The binder covered a surface of thioredoxin-like protein 4A formed by helices, strands and loops, where hydrophobic side chains lay among charged and polar ones. It was a 65-residue minibinder with two helices joined by a loop. Nothing was measured in the laboratory: every structure was computed, and every effect was judged from the predicted interface.

Target sequence: MGRAAGGAEVPRDGPEAWAGVPQSRDLCSFVACRQLARRPAAQPGHASMSYMLPHLHNGWQVDQAILSEEDRVVVIRFGHDWDPTCMKMDEVLYSIAEKVKNFAVIYLVDITEVPDFNKMYELYDPCTVMFFFRNKHIMIDLGTGNNNKINWAMEDKQEMVDIIETVYRGARKGRGLVVSPKDYSTKYRY

Starting binder sequence: DERARLEREFDAVLEQYQASRAEYQERRRARGHSGHLSPEDEAIFERMQELWQRMNELRRQLRAQ

The two are predicted to dock like this:
Amino acid sequence: MGRAAGGAEVPRDGPEAWAGVPQSRDLCSFVACRQLARRPAAQPGHASMSYMLPHLHNGWQVDQAILSEEDRVVVIRFGHDWDPTCMKMDEVLYSIAEKVKNFAVIYLVDITEVPDFNKMYELYDPCTVMFFFRNKHIMIDLGTGNNNKINWAMEDKQEMVDIIETVYRGARKGRGLVVSPKDYSTKYRY
Amino acid sequence: DERARLEREFDAVLEQYQASRAEYQERRRARGHSGHLSPEDEAIFERMQELWQRMNELRRQLRAQ
Repeated sequence: MGRAAGGAEVPRDGPEAWAGVPQSRDLCSFVACRQLARRPAAQPGHASMSYMLPHLHNGWQVDQAILSEEDRVVVIRFGHDWDPTCMKMDEVLYSIAEKVKNFAVIYLVDITEVPDFNKMYELYDPCTVMFFFRNKHIMIDLGTGNNNKINWAMEDKQEMVDIIETVYRGARKGRGLVVSPKDYSTKYRY
Repeated sequence: DERARLEREFDAVLEQYQASRAEYQERRRARGHSGHLSPEDEAIFERMQELWQRMNELRRQLRAQ
């Protein structure tokens, strides 16, 4: 299992009337805020926290989610809600979502439903978490040597908060790479 | 056709992106985890961001096909 390193509804590919809608803050505040504030209706009866987080259902929605945030990190978990590694990661992501809401937004993506990014991001691990800010991919050096992504089930909530805060602070200064506050190379065996 | 041309262009850009990422990772490994980014590291990263943006543009064009 590899290591290393995006949710529900964002603006759909719009009806044709949306061709003039900006890709900017206006679209983001309308849809992304609704997704964060809105409680999912009629959830499936399984114990996973995954369905409590917003999902993106196609490549357009992923693009819009990344483009829509001007002042928050877009966190995307790629994988499957049914995968045990993703289930562990999603529990952590859900538990911290409120705490980080002022500087991050968290989305889930099923890599079979949305295959658009699989080759581009080398999404071959069961679970991958990546970070974006102001339409840039923010890489994070975790010490693992992987593809600048989190591809394991990070079970410590505070560690995930610290990573997101580090990404946020660095990305706001214009950095496309940050170094994680903790070195993960010594805590994981290859 | 146009789709095939875009796919070839996307693959070429992806290859460049992967090569730049590998170059960056090798430099970081040689410098160590606590090292600071050099101007050379920043240049590699800036190229990676340009390639990333180009890949996204090509992907969007392919979606429109």

Each mutant was made from, and compared with, the best design so far, called the template.

The mutant carrying R21H and Q49Y ranked far worse. In the template, Arg21 of the first helix formed a salt bridge with target Glu122, and Gln49 of the second hydrogen-bonded to the backbone of target His137. The mutant could not be placed reliably on the target, and neither replacement could be blamed separately.

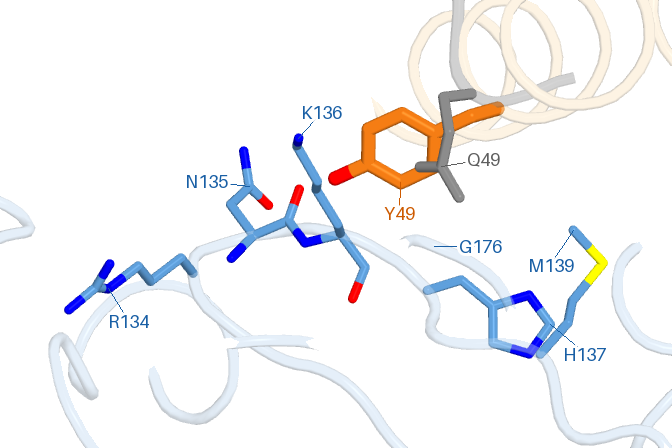
Q49Y laid onto the template's pose, with the old side chain gray, the new one orange and target residues, including Lys136 and His137, blue. Dashes in these pictures mark polar contacts in a single prediction; some don't hold up in repeat predictions, and the text doesn't count them.

The predicted effect of Q25N was positive. Gln25, in the first helix, had only grazed target Asn146, whereas Asn25 hydrogen-bonded to Asn147, and binder Arg21 gained packing against Asn148. The shorter amide probably sat at a better distance from this asparagine-rich loop. The mutant became the template.

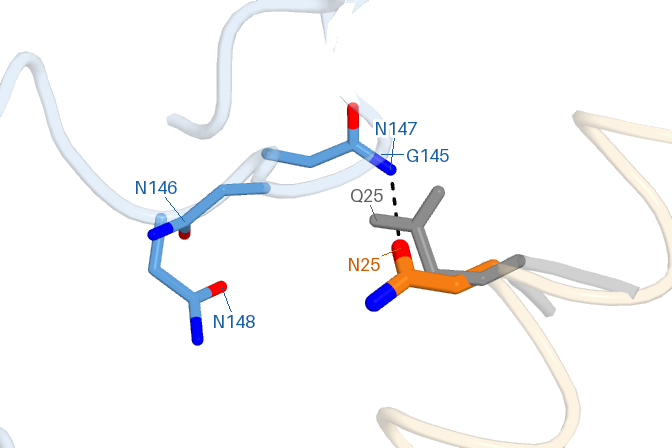
Q25N beside target Asn146, Asn147 and Asn148.

Together, H36P and Q53D came out far behind in the prediction. Binder loop position 36 made no lasting contact as either residue. In the second helix, Gln53 had hydrogen-bonded to the backbone of target Asn135, while Asp53 formed a salt bridge with Lys136. The binder shifted, and its Arg21 lost the packing on target Asn148.

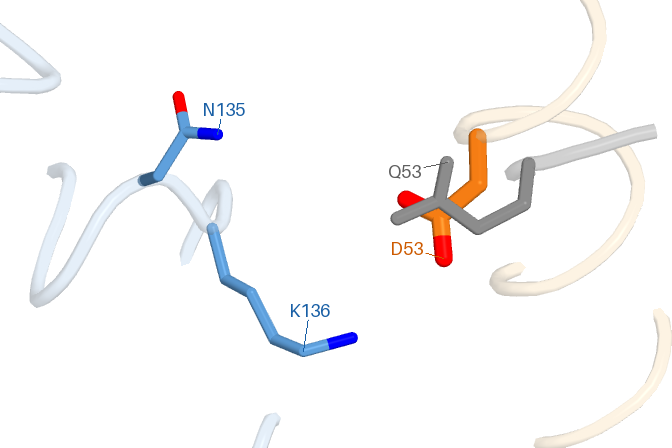
Q53D beside target Asn135 and Lys136.

N25I with R63M was predicted to be very harmful. Isoleucine could not reproduce the hydrogen bond from Asn25 to target Asn147, and methionine removed the charge of Arg63, which had rested on target Trp60 near the end of the second helix. No dependable pose emerged, and either replacement could have been responsible.

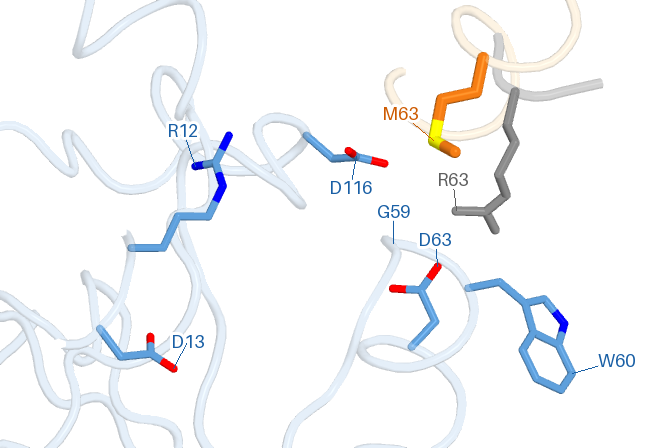
R63M near target Trp60 and Asp63.

Q53D alone ranked far worse. Asp53 again traded the backbone bond to target Asn135 for a salt bridge with Lys136, and binder Trp52 lost its hydrogen bond to target Tyr121. Aspartate cannot donate to a backbone carbonyl as glutamine can, and in this template the new charge pair apparently did not compensate.

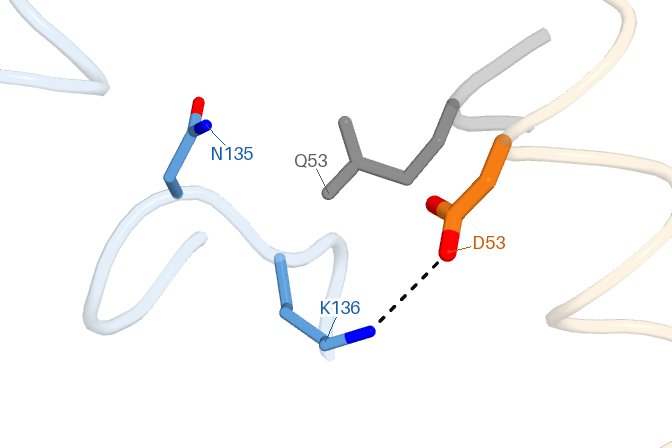
Q53D with target Asn135 and Lys136.

Q49I had a strongly negative predicted effect. In this template Gln49 lay against target Lys136 and hydrogen-bonded to the backbone of Asn135; with isoleucine, the prediction found no trustworthy placement. A branched hydrophobic side chain may have been poorly suited to this polar edge of the target.

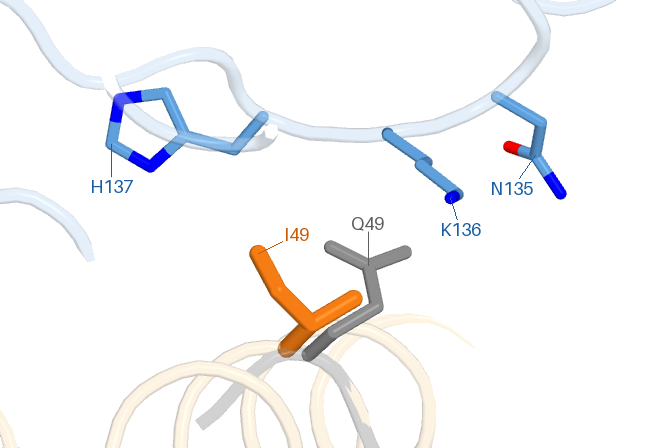
Q49I laid onto the template's pose, near target Asn135, Lys136 and His137.

The combination of L14H and R21F came out far behind in the prediction. In the first helix, Leu14 had packed on target Lys119, whereas His14 bonded to the backbone of Lys119 and Met120. Phe21 gave up arginine's salt bridge with target Glu122 and leaned on Met139 and Asn148. The added contacts did not explain the decline.

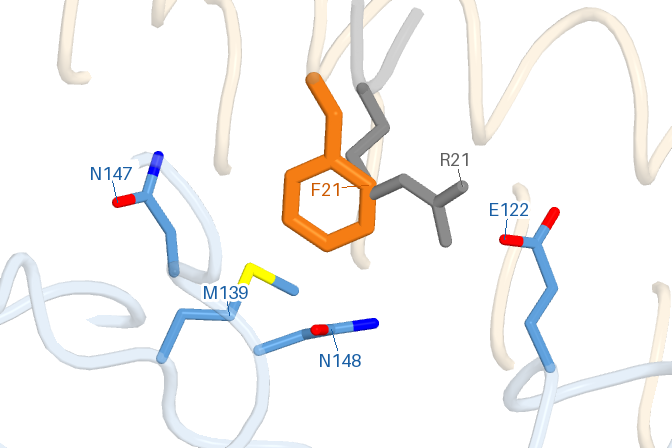
R21F among target Glu122, Met139 and Asn148.

Q18K paired with Q53D ranked worse. Gln18, in the first helix, had hydrogen-bonded to target Glu122, but Lys18 hardly reached it despite their opposite charges. Asp53 lost the bond to target Asn135 and this time found no stable partner. The lysine's own contribution could not be separated out.

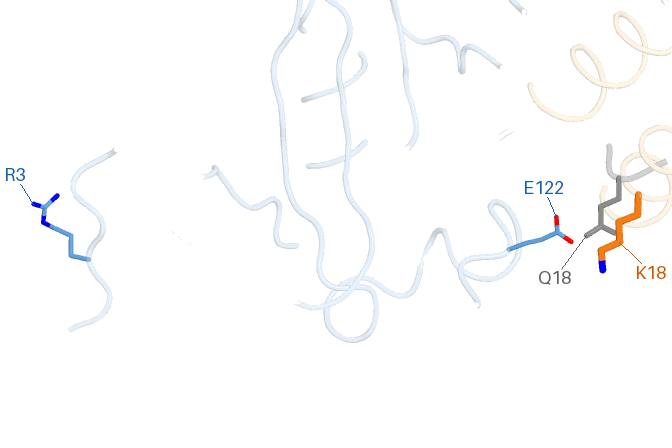
Q18K near target Glu122 and Arg3.

R21Q was predicted to be helpful. Arginine had formed a salt bridge with target Glu122 and packed on Asn148; glutamine dropped the bridge and hydrogen-bonded to Asn148. Binder Tyr24 also gained packing on target Asp141. As at position 25, a compact neutral amide seemed to suit the asparagine loop, and the mutant became the template.

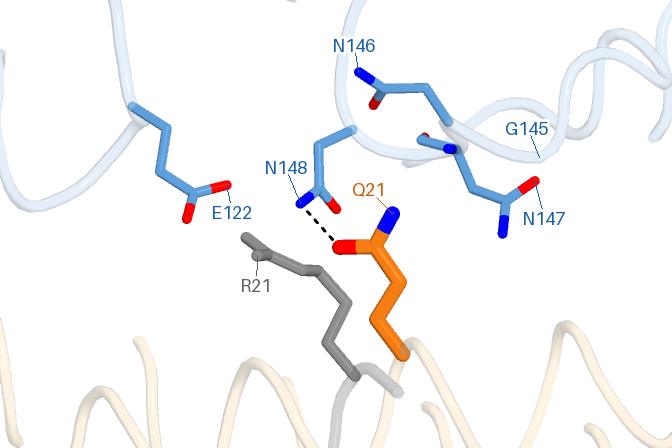
R21Q with target Glu122 and Asn148.

On this template, the predicted effect of Q53D was strongly negative. The bond to target Asn135 once more gave way to a salt bridge with Lys136, while binder Trp52 lost its bond to target Tyr121 and its packing on Phe132. The disturbance thus extended beyond the replaced residue.

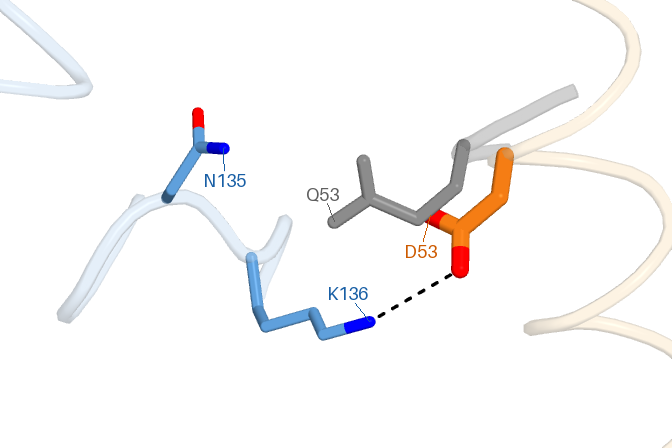
Q53D next to target Asn135 and Lys136.

L62I was predicted to be harmless, leaving the ranking about unchanged. Neither leucine nor its isomer kept contact with the target from this position late in the second helix, which plausibly accounted for the tolerance. The template was retained.

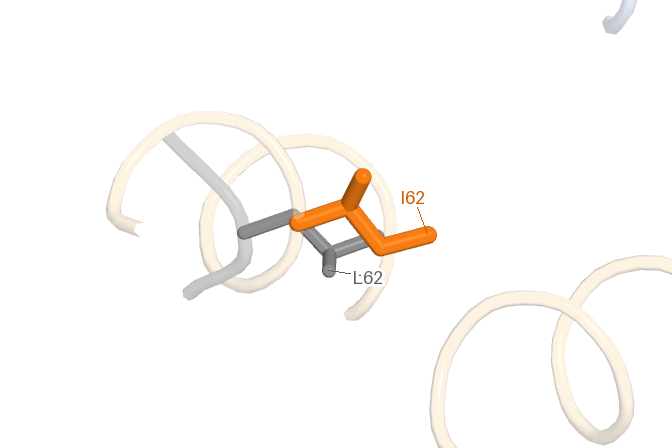
L62I, with no target residue close enough to be drawn.

L14K came out behind in the prediction. Leu14 had only brushed target Lys119 and Met120, whereas Lys14 bonded to the Lys119 backbone and formed a salt bridge with Glu122. Elsewhere, however, binder Tyr17, Gln21 and Trp52 lost their hydrogen bonds to target His137, Asn148 and Tyr121, respectively. The local gain may have cost the fit of the wider interface.

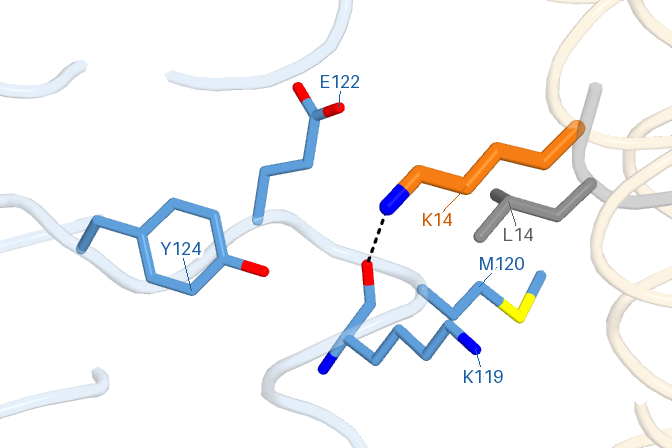
L14K beside target Lys119, Met120 and Glu122.

The mutant with F45I and Q49E ranked better. In the second helix, Phe45 had packed on target Met139 and Leu177, while the smaller Ile45 sat on Gly176 and Leu177. Glu49 lost glutamine's bond to the backbone of target His137 but stayed against Lys136, whose positive charge may have favored it, although no salt bridge appeared. Binder Tyr17 switched its hydrogen bond from target His137 to Asn148. The credit could not be divided, and both replacements entered the template.

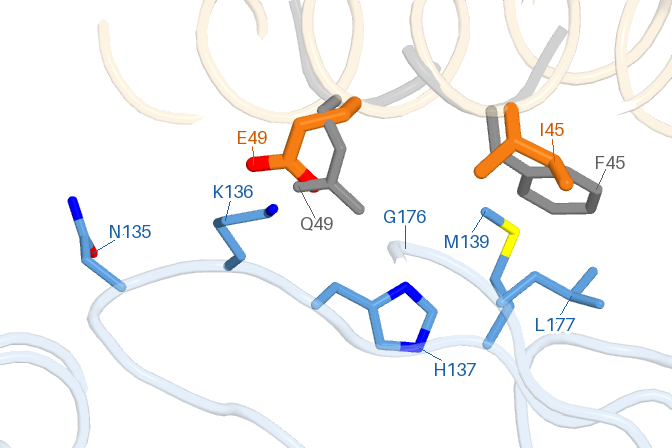
F45I and Q49E with target Lys136, His137, Met139, Gly176 and Leu177.

L14M with Q53D had a roughly neutral predicted effect. Met14 packed on target Glu122, where leucine had packed on Lys119, and Asp53 exchanged the Asn135 bond for the Lys136 salt bridge. Binder Arg28 gained a salt bridge with target Asp183. Either the methionine or the altered template may have offset the earlier cost of aspartate; neither replacement was kept.

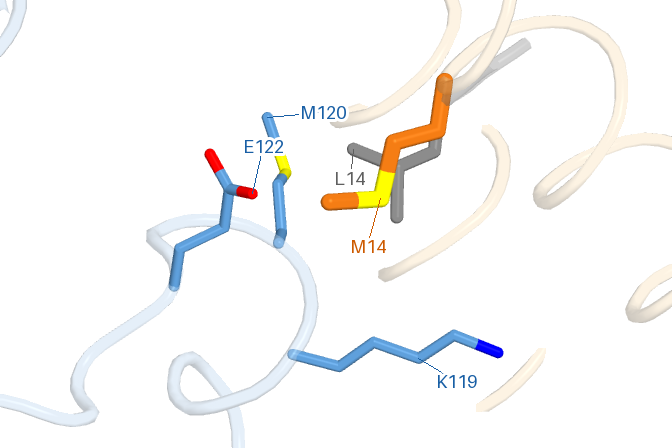
L14M near target Lys119, Met120 and Glu122.

W52M ranked about level with the template. From the second helix, Trp52 had packed on target Met120, Phe132 and Asn135 to His137 and hydrogen-bonded to Tyr121; Met52 merely packed on Tyr121. New contacts, such as binder Arg28 with target Asp183, might have compensated, but the contacts did not fully explain this tolerance. Tryptophan was retained.

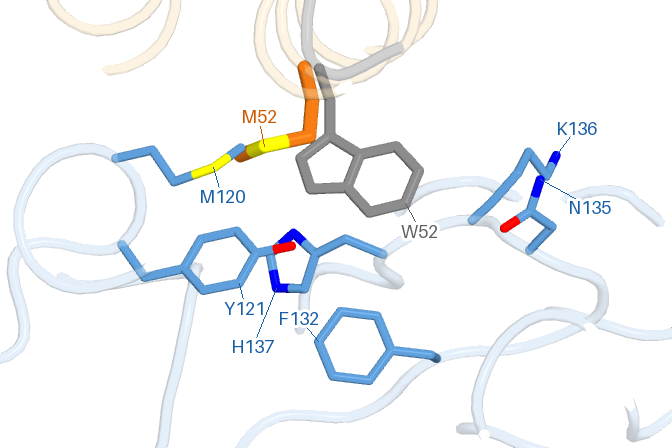
W52M among target Met120, Tyr121, Phe132 and His137.

M55L was predicted to be harmful. Both side chains packed on target Met120 from the second helix, so the contacts offered no clear explanation. The flexible, unbranched methionine may simply have fitted that surface more closely than leucine.

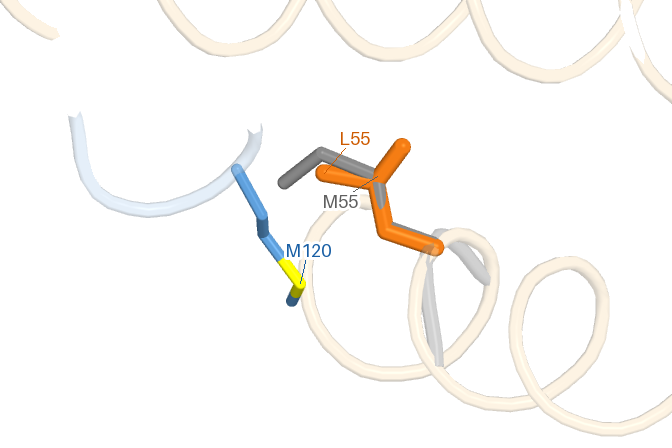
M55L beside target Met120.

Q21K combined with S34M ranked far worse. Lys21 abandoned the hydrogen bond to target Asn148 for a salt bridge with Glu122, like the one arginine had made. In the binder loop, Ser34 had skimmed target Val179, whereas Met34 held no contact, and nearby Arg31 and His33 lost contacts with target Asp141 and Lys182, respectively. The result agreed with a preference for glutamine at position 21 but did not isolate it.

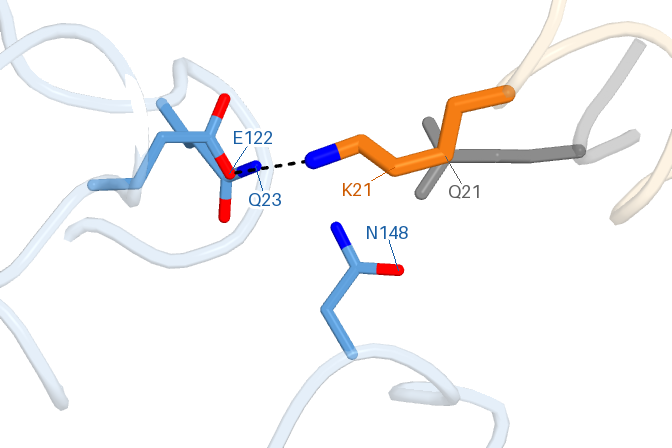
Q21K with target Glu122 and Asn148.

The predicted effect of R59Y was negative. Arg59, in the second helix, had formed a salt bridge with target Asp63 and packed on Asp116 and Phe117. Tyr59 instead lay on target Trp18, Lys119 and Met120 and bonded to the Asp116 backbone. The binder moved, and its Gln18 and Gln21 lost their hydrogen bonds, suggesting that the arginine had helped hold the pose.

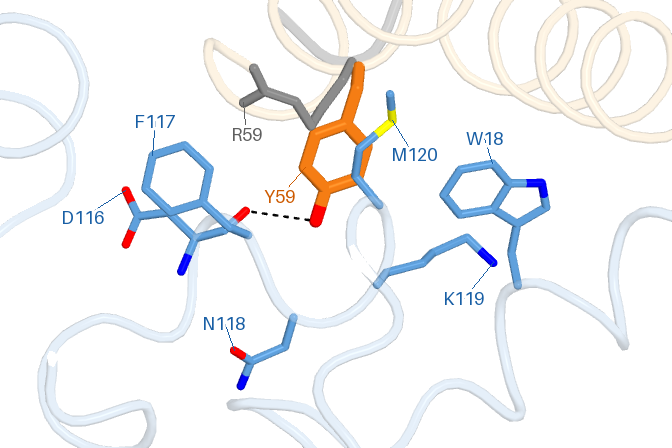
R59Y with the template laid onto the new pose, near target Trp18, Asp116, Lys119 and Met120.

The best design carried R21Q, Q25N, F45I and Q49E. It ranked far better than the starting binder, and its interface was predicted with confidence.

Final binder sequence: DERARLEREFDAVLEQYQASQAEYNERRRARGHSGHLSPEDEAIIERMEELWQRMNELRRQLRAQ

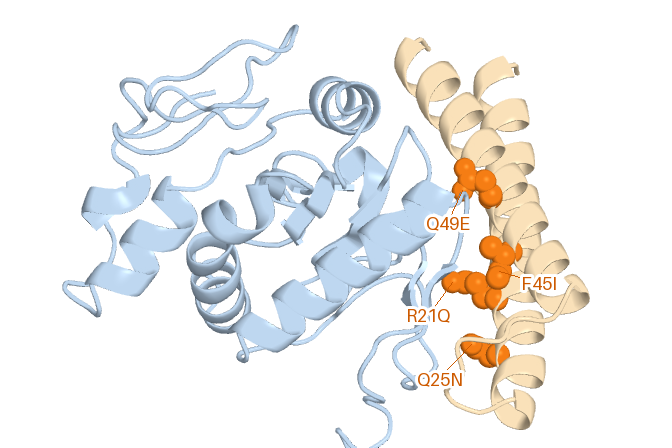
The final complex, with the target pale blue, the binder pale orange and the side chains that differ from the start as orange spheres.

For this target, the predictions favored neutral amides at binder positions 21 and 25, bonding to target Asn148 and Asn147, methionine at 55 against Met120, and arginine at 59 facing Asp63. As a pair, they also favored isoleucine at 45 on target Leu177 and glutamate at 49 beside Lys136. Glutamine at 53 was the safer partner for the Asn135 backbone, while Trp52, despite its broad contact, could give way to methionine. Binder Tyr24, Arg28 and Arg31 around target Asp141, and His33 along Val179 to Asp183, also carried the modelled interface but were never varied.

The predictions argued against lysine at 14, isoleucine at 49, leucine at 55, tyrosine at 59 and, in most settings, aspartate at 53. New salt bridges to target Glu122 or Lys136 never accompanied an improvement, whereas well-placed amide hydrogen bonds to the asparagine loop did.